The target was an HPt domain-containing protein from unclassified Candidatus Melainabacteria.

Target sequence: MLDENFQEGFEALRGNFALKLQDKLADLISFEKKLEETNYKLEVLQELYQIIHSISGSSGMFGFSEISEAAHKLEEVLKTVIKGNIIIEPKIINQIKMLLSGLKKEMG

Starting minibinder sequence: MSEREKIIENARRAFRAAIRREKEKLGIEDVELSEEEIEKLARYVAKYYFEWFDEEYLDKLVKILLGR

Co-folded model of the target and the binder:
Amino acid sequence: MLDENFQEGFEALRGNFALKLQDKLADLISFEKKLEETNYKLEVLQELYQIIHSISGSSGMFGFSEISEAAHKLEEVLKTVIKGNIIIEPKIINQIKMLLSGLKKEMG
Amino acid sequence: MSEREKIIENARRAFRAAIRREKEKLGIEDVELSEEEIEKLARYVAKYYFEWFDEEYLDKLVKILLGR
């Protein structure tokens, strides 16, 4: 097997991943509506955490560093809120909104 | 080294680190795994990070990242 074949195969998967990220961006925008409708309910934050964790890890593996770092910042806040069982205050909600907006900007 | 080669090597390094972390969580960091067992573990790790992709995509990804 030639190294060029592996490189071409990897590049195709990375390109497909980048396209899928655009689909995931649309999913995040739709998920924001769910967050607002449920007033950032803990169960919904747990769903968001899973999505963000996946984006952070997968983007980092494919070398999309800006996306990965933006996702990681949000991931850490979500982890703290979820694991600490913290009451969701306007200050924390605004922080989540800002970080999610930043992530969407890096993805778009 | 070409830019594509650098990206692939970085991905492989990150993937191996993720596998190592999973072995540590399972308490098997020091356990010698067969080639088949490593592939199954790698598939599990890949599924965790790329769960929104189909099985064909994951199969190709794991093979490339393991160097196969």

All structures and outcomes described here were computed, and none was measured.

The first variant, Y48E, changed a tyrosine in the binder's second helix that lay against target H53 and hydrogen-bonded to it. Predicted binding was greatly improved, and this became the parent sequence. The glutamate kept both interactions, while binder I8 lost touch with target Q7. A carboxylate may be a better partner for the histidine, although the contacts alone did not explain so large a gain.

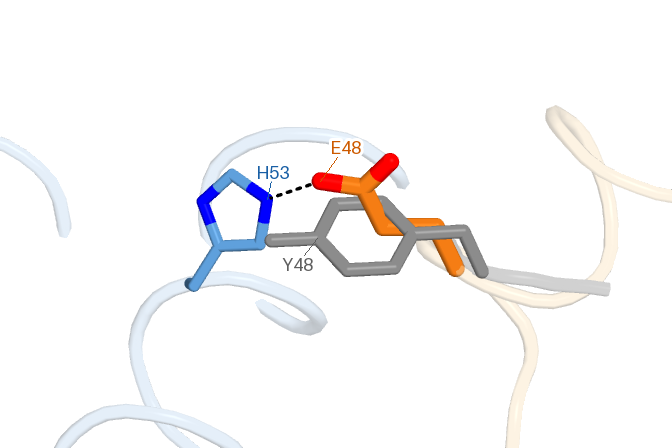
Y48E beside target H53, with the old side chain in gray, the new one in orange and target residues in blue. These views use one predicted model apiece and draw its polar contacts as dashes; only those that persist from model to model count as bonds in the text.

R68V replaced the binder's C-terminal arginine, which only grazed target F6. The variant underperformed badly in silico. Valine grazed F6 too, but contacts shifted elsewhere: binder I7 lost target R14, I64 traded target F6 for L13, and I8 regained target Q7. These small rearrangements offered no clear reason for the drop.

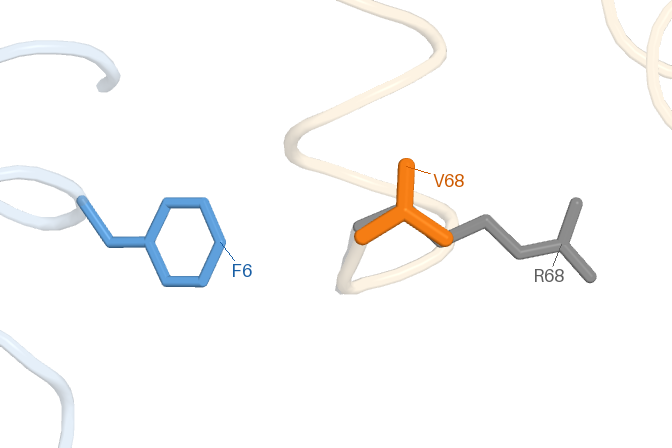
R68V with target F6.

Next came R4T/I7L/E51P/W52D. In the binder's first helix, R4 formed a salt bridge with target E11, and I7 rested on target F10 and R14. In the loop after the second helix, E51 brushed target S54, while W52 covered target F17, L21, K24 and I55. Predicted affinity rose, and all four substitutions were carried forward.

T4 hydrogen-bonded to target E11 and touched Q7, while L7 and P51 kept their predecessors' contacts. D52 exchanged aromatic packing for a salt bridge to target K24 and a backbone hydrogen bond with K20. Binder S2 and E5 gained hydrogen bonds to the target's N-terminal region, although F53 lost target K20 and Y57 lost its hydrogen bond to target L13. An acid plausibly suited the lysine-rich edge of the site, but no substitution could be credited alone.

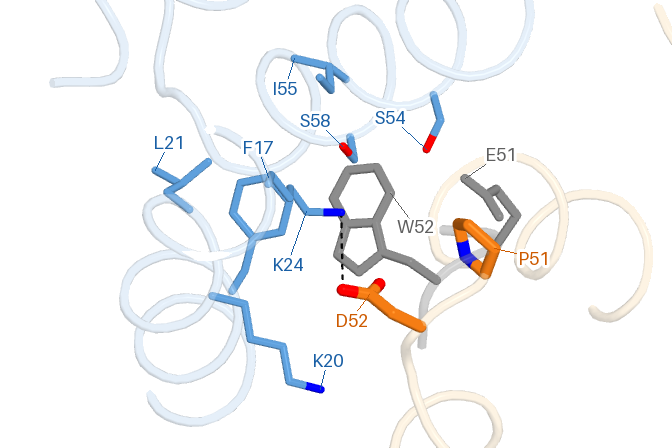
W52D and E51P with target residues including F17, K20, K24 and S54.

K63S shortened a third-helix lysine that had only marginal contact with target F6. Predicted binding was unchanged, and the parent sequence was retained. Serine stayed just as peripheral, suggesting that the long, charged side chain contributed little, and a new contact between binder L65 and target M61 brought no evident benefit.

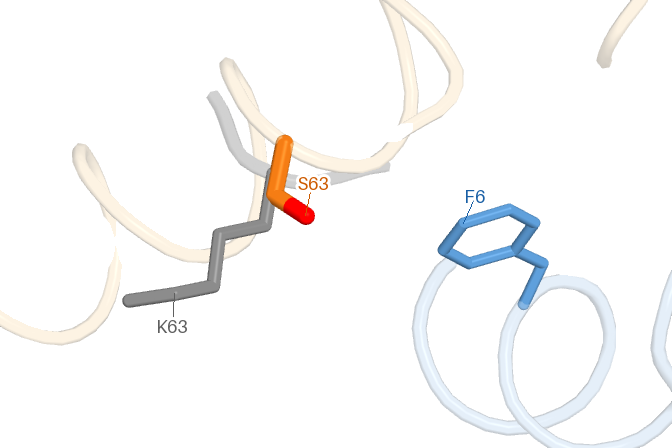
K63S near target F6.

S2N/L7A/Y49N/I64Y touched several parts of the binder. S2 hydrogen-bonded to target Q7, L7 lay against target F10 and R14, and I64 met target F6, G9 and F10. Y49 stretched across target H53, G57 and M61, with a backbone hydrogen bond to S54. The combination was predicted to be severely damaging, and the binder could no longer be placed reliably. Lost packing at positions 7 and 49, or crowding at 64, could each have been responsible.

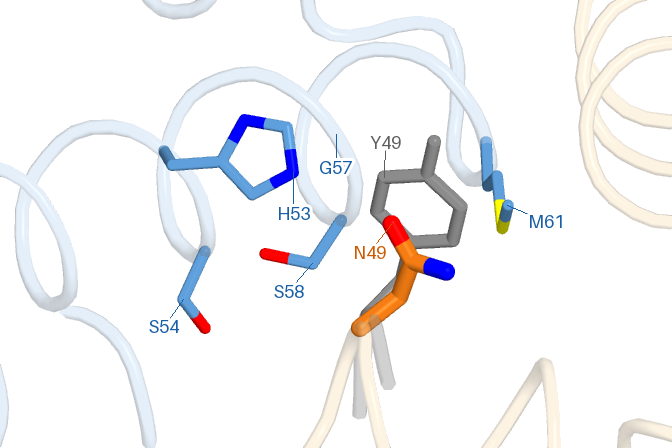
Y49N with target H53, S54, G57, S58 and M61.

In I8N/A11L/F50S/I64A, binder residues I8, A11 and I64 all bordered target F10, with I8 also reaching L2 and Q7, and A11 reaching M61. The loop residue F50 sat among target F17, S58, M61 and F62. Predicted affinity fell steeply, leaving no trustworthy model of the complex. Three hydrophobic side chains had become smaller or polar while a closely placed alanine had grown, so the nonpolar fit was probably disrupted, though the blame could not be apportioned.

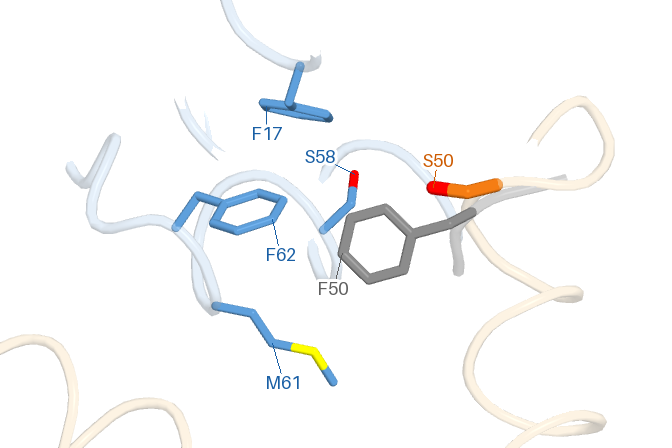
F50S with target F17, S58, M61 and F62, the variant laid onto the parent sequence's pose.

A18F enlarged a first-helix alanine that made no consistent contact with the target. It outperformed the parent sequence in silico and took its place. The new ring lay over target G57 and M61. Binder L65 also reached that methionine, while Y49 let go of it and E5 lost a hydrogen bond to the backbone of target L2. Glycine leaves a helix surface open, and the phenylalanine probably helped by covering this spot and the neighboring methionine.

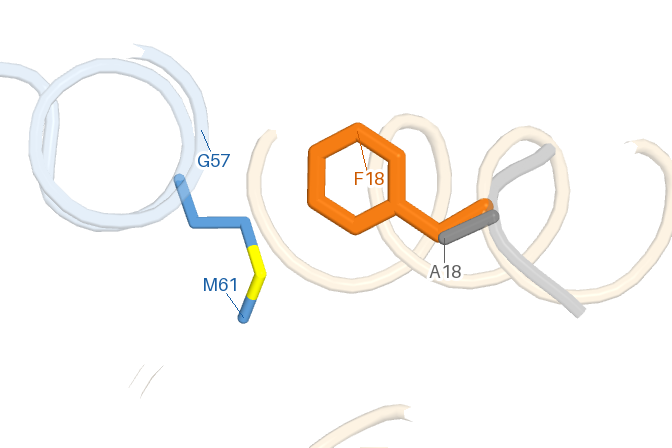
A18F with target G57 and M61.

A14E/F18L/Y57F/R68F altered that phenylalanine along with binder A14, which skimmed target M61, Y57, which leaned on target L13 and N16, and R68, at the fringe of target F6. The set was predicted to be tolerated, without displacing the parent sequence. L18 gave up most of the ring's contact, but E14 hydrogen-bonded to the backbone of target M61 and F57 additionally reached target F62. F68 remained peripheral. Gains and losses may have cancelled.

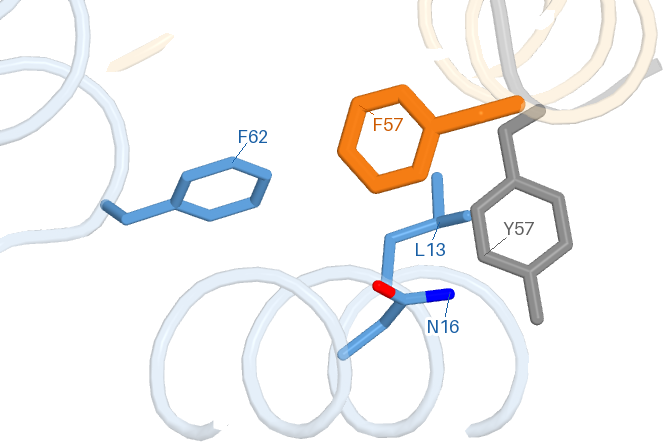
Y57F with target L13, N16 and F62.

I8Q/N10L/A11M/F18N was confined to the binder's first helix. I8 touched target Q7 and F10, N10 hydrogen-bonded to the backbone of target G60, A11 faced target F10, and F18 covered target G57 and M61. Predicted binding was sharply reduced, and the binder's position became uncertain. Leucine could not supply N10's side-chain hydrogen bond, and glutamine and asparagine put polar groups at nonpolar contacts. This was also another poor result pairing a polar residue at 8 with a larger one at 11, although neither change was isolated.

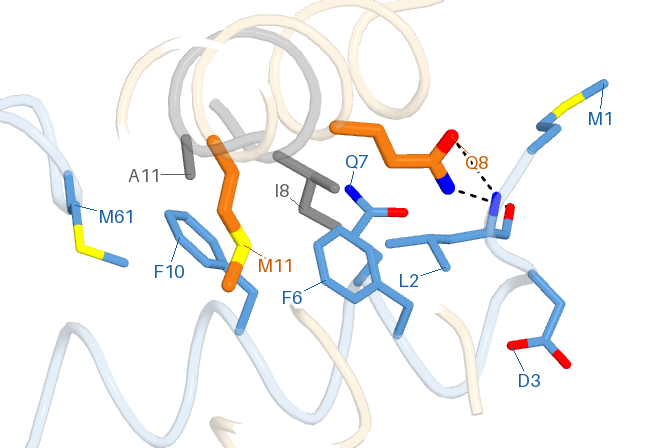
I8Q and A11M with target residues including F6, Q7, F10 and M61.

E9L replaced a glutamate in the same helix that had no persistent partner on the target. Predicted affinity held level, so the parent sequence stayed. Leucine found no partner either, as would be expected if this position faced away from the interface.

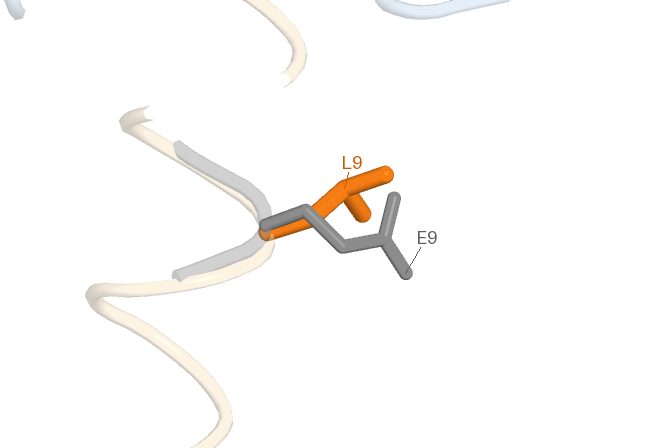
E9L, with no target residue close enough to be drawn.

F50W enlarged the binder's loop aromatic nestled among target F17, S58, M61 and F62. This substitution alone was predicted to be highly damaging, and no dependable binding mode emerged. The pocket probably accommodated a phenyl ring but not the bulkier indole.

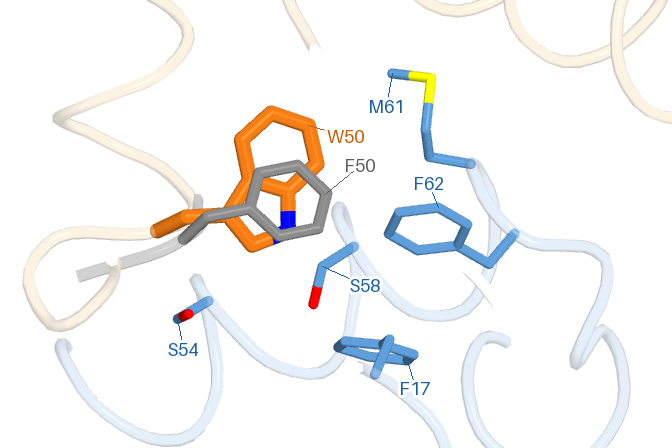
F50W with target F17, S54, S58, M61 and F62.

R12A trimmed a first-helix arginine that made only glancing contact with target F6. The variant fell far short of the parent sequence in silico, with no well-defined placement on the target. So slight a contact did not explain this. The arginine may have supported the binder's own fold or charge balance.

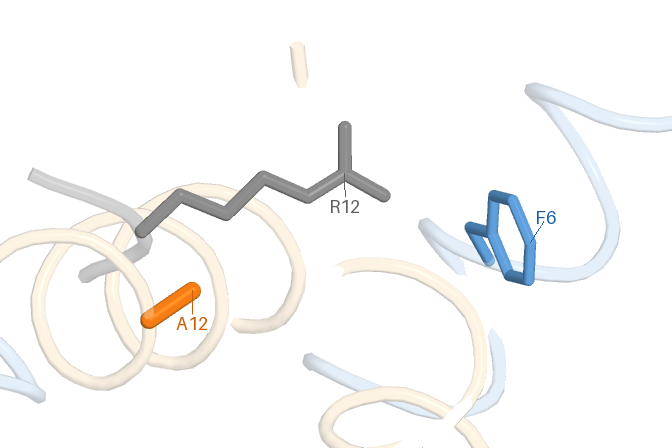
R12A with target F6, the variant laid onto the parent sequence's pose.

In F15L/F18L/F53L/K60F, binder F15 and F18 both contacted target M61, F18 also covered G57, the loop residue F53 met target F17, and third-helix K60 just reached target L13. Predicted binding was reduced. L15 and L18 scarcely reached the methionine, and L53 lost its hold on the target. Binder F50 also lost target F17, and both the N10 hydrogen bond and the D52 salt bridge disappeared. New contacts, including those of F60 with target G9 and L13, apparently could not make up for these losses. The aromatic rings probably offered reach that leucine lacked.

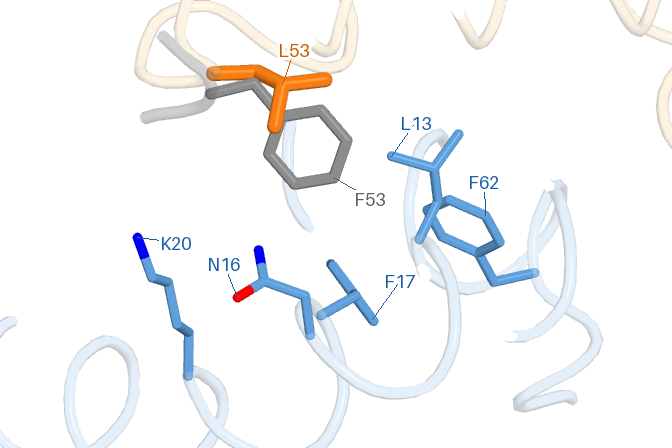
F53L with target L13, N16, F17, K20 and F62.

L7Y put an aromatic ring in place of the binder leucine lying against target F10 and R14. Predicted affinity fell markedly. Tyrosine kept both contacts and added target G63, so lost contact was not the explanation. Since isoleucine and leucine had both been accommodated here, the larger, more polar side chain may have fitted poorly.

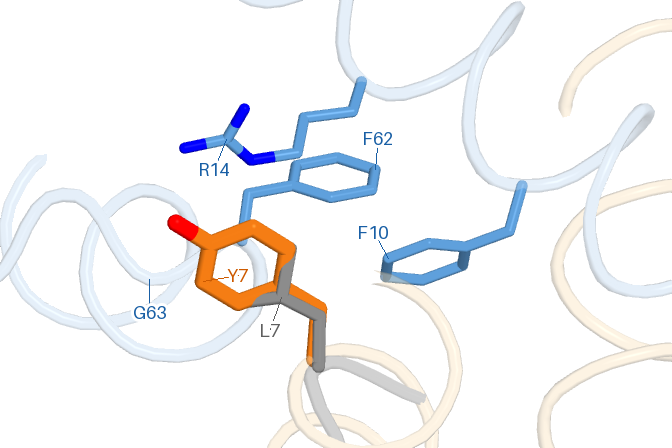
L7Y with target F10, R14, F62 and G63.

E48R reversed the charge of the binder residue that hydrogen-bonded to target H53. It underperformed in silico. Arginine left the histidine and only brushed target S54, while neighboring binder Y49 lost both its H53 contact and its backbone hydrogen bond to S54. Together with the tyrosine result, this suggested that a compact, negatively charged hydrogen-bond acceptor suited the site best.

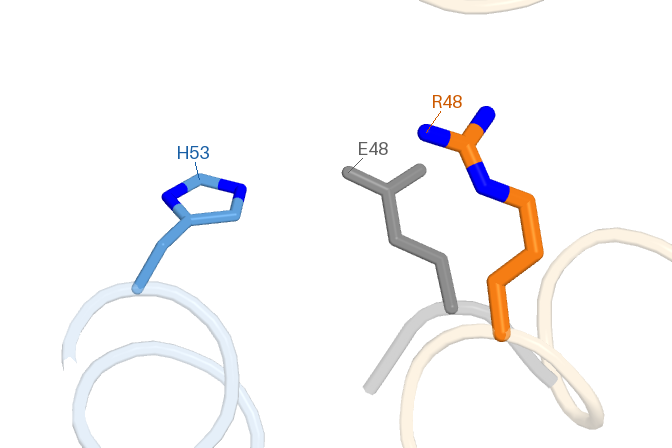
E48R with target H53.

K60E reversed the charge of the binder lysine at the edge of target L13. The substitution was predicted to be tolerated but was not carried forward. Glutamate settled more closely against the leucine, presumably through its aliphatic portion, and charge seemed to matter little here.

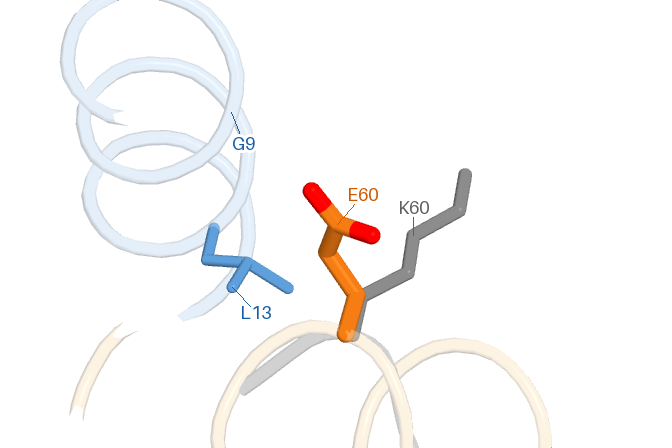
K60E with target G9 and L13.

The best design overall carried R4T/I7L/A18F/Y48E/E51P/W52D. It far outperformed the starting design in silico, and its interface was predicted with confidence.

Final sequence: MSETEKLIENARRAFRAFIRREKEKLGIEDVELSEEEIEKLARYVAKEYFPDFDEEYLDKLVKILLGR

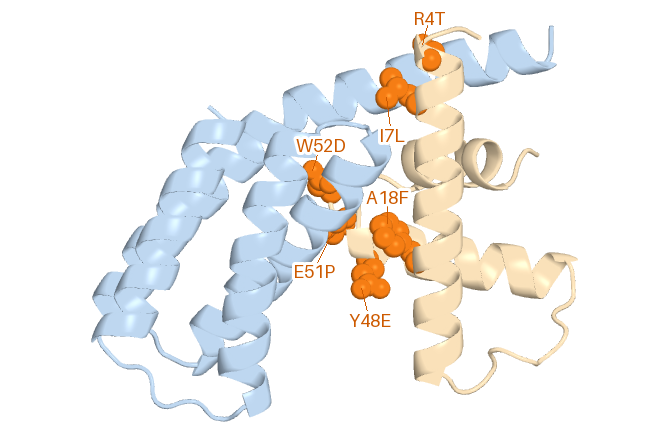
The final complex, with the target in pale blue, the binder in pale orange and the side chains that differ from the start as orange spheres.

For this target, the predictions favored a closely fitted hydrophobic center with polar partners at its edges. Binder F50 occupied the pocket formed by target F17, S58, M61 and F62, and F18 covered target G57 and M61. Aromatic F15, Y49 and F53 extended that surface, while aliphatic L7, I8 and I64 and the small A11 surrounded target F10, although most of these were changed only in combination. At the edges, the clearest preference was for glutamate at 48 against target H53. Aspartate at 52 beside target K24 and threonine at 4 beside target E11 were favored as part of a set.

The predictions argued against tryptophan at 50, tyrosine at 7, arginine at 48 and shrinking several hydrophobic contacts at once. Binder positions 9, 60 and 63 accepted the single substitutions tried, but sparse contact did not guarantee such freedom, since R12A and R68V were both predicted to be very costly.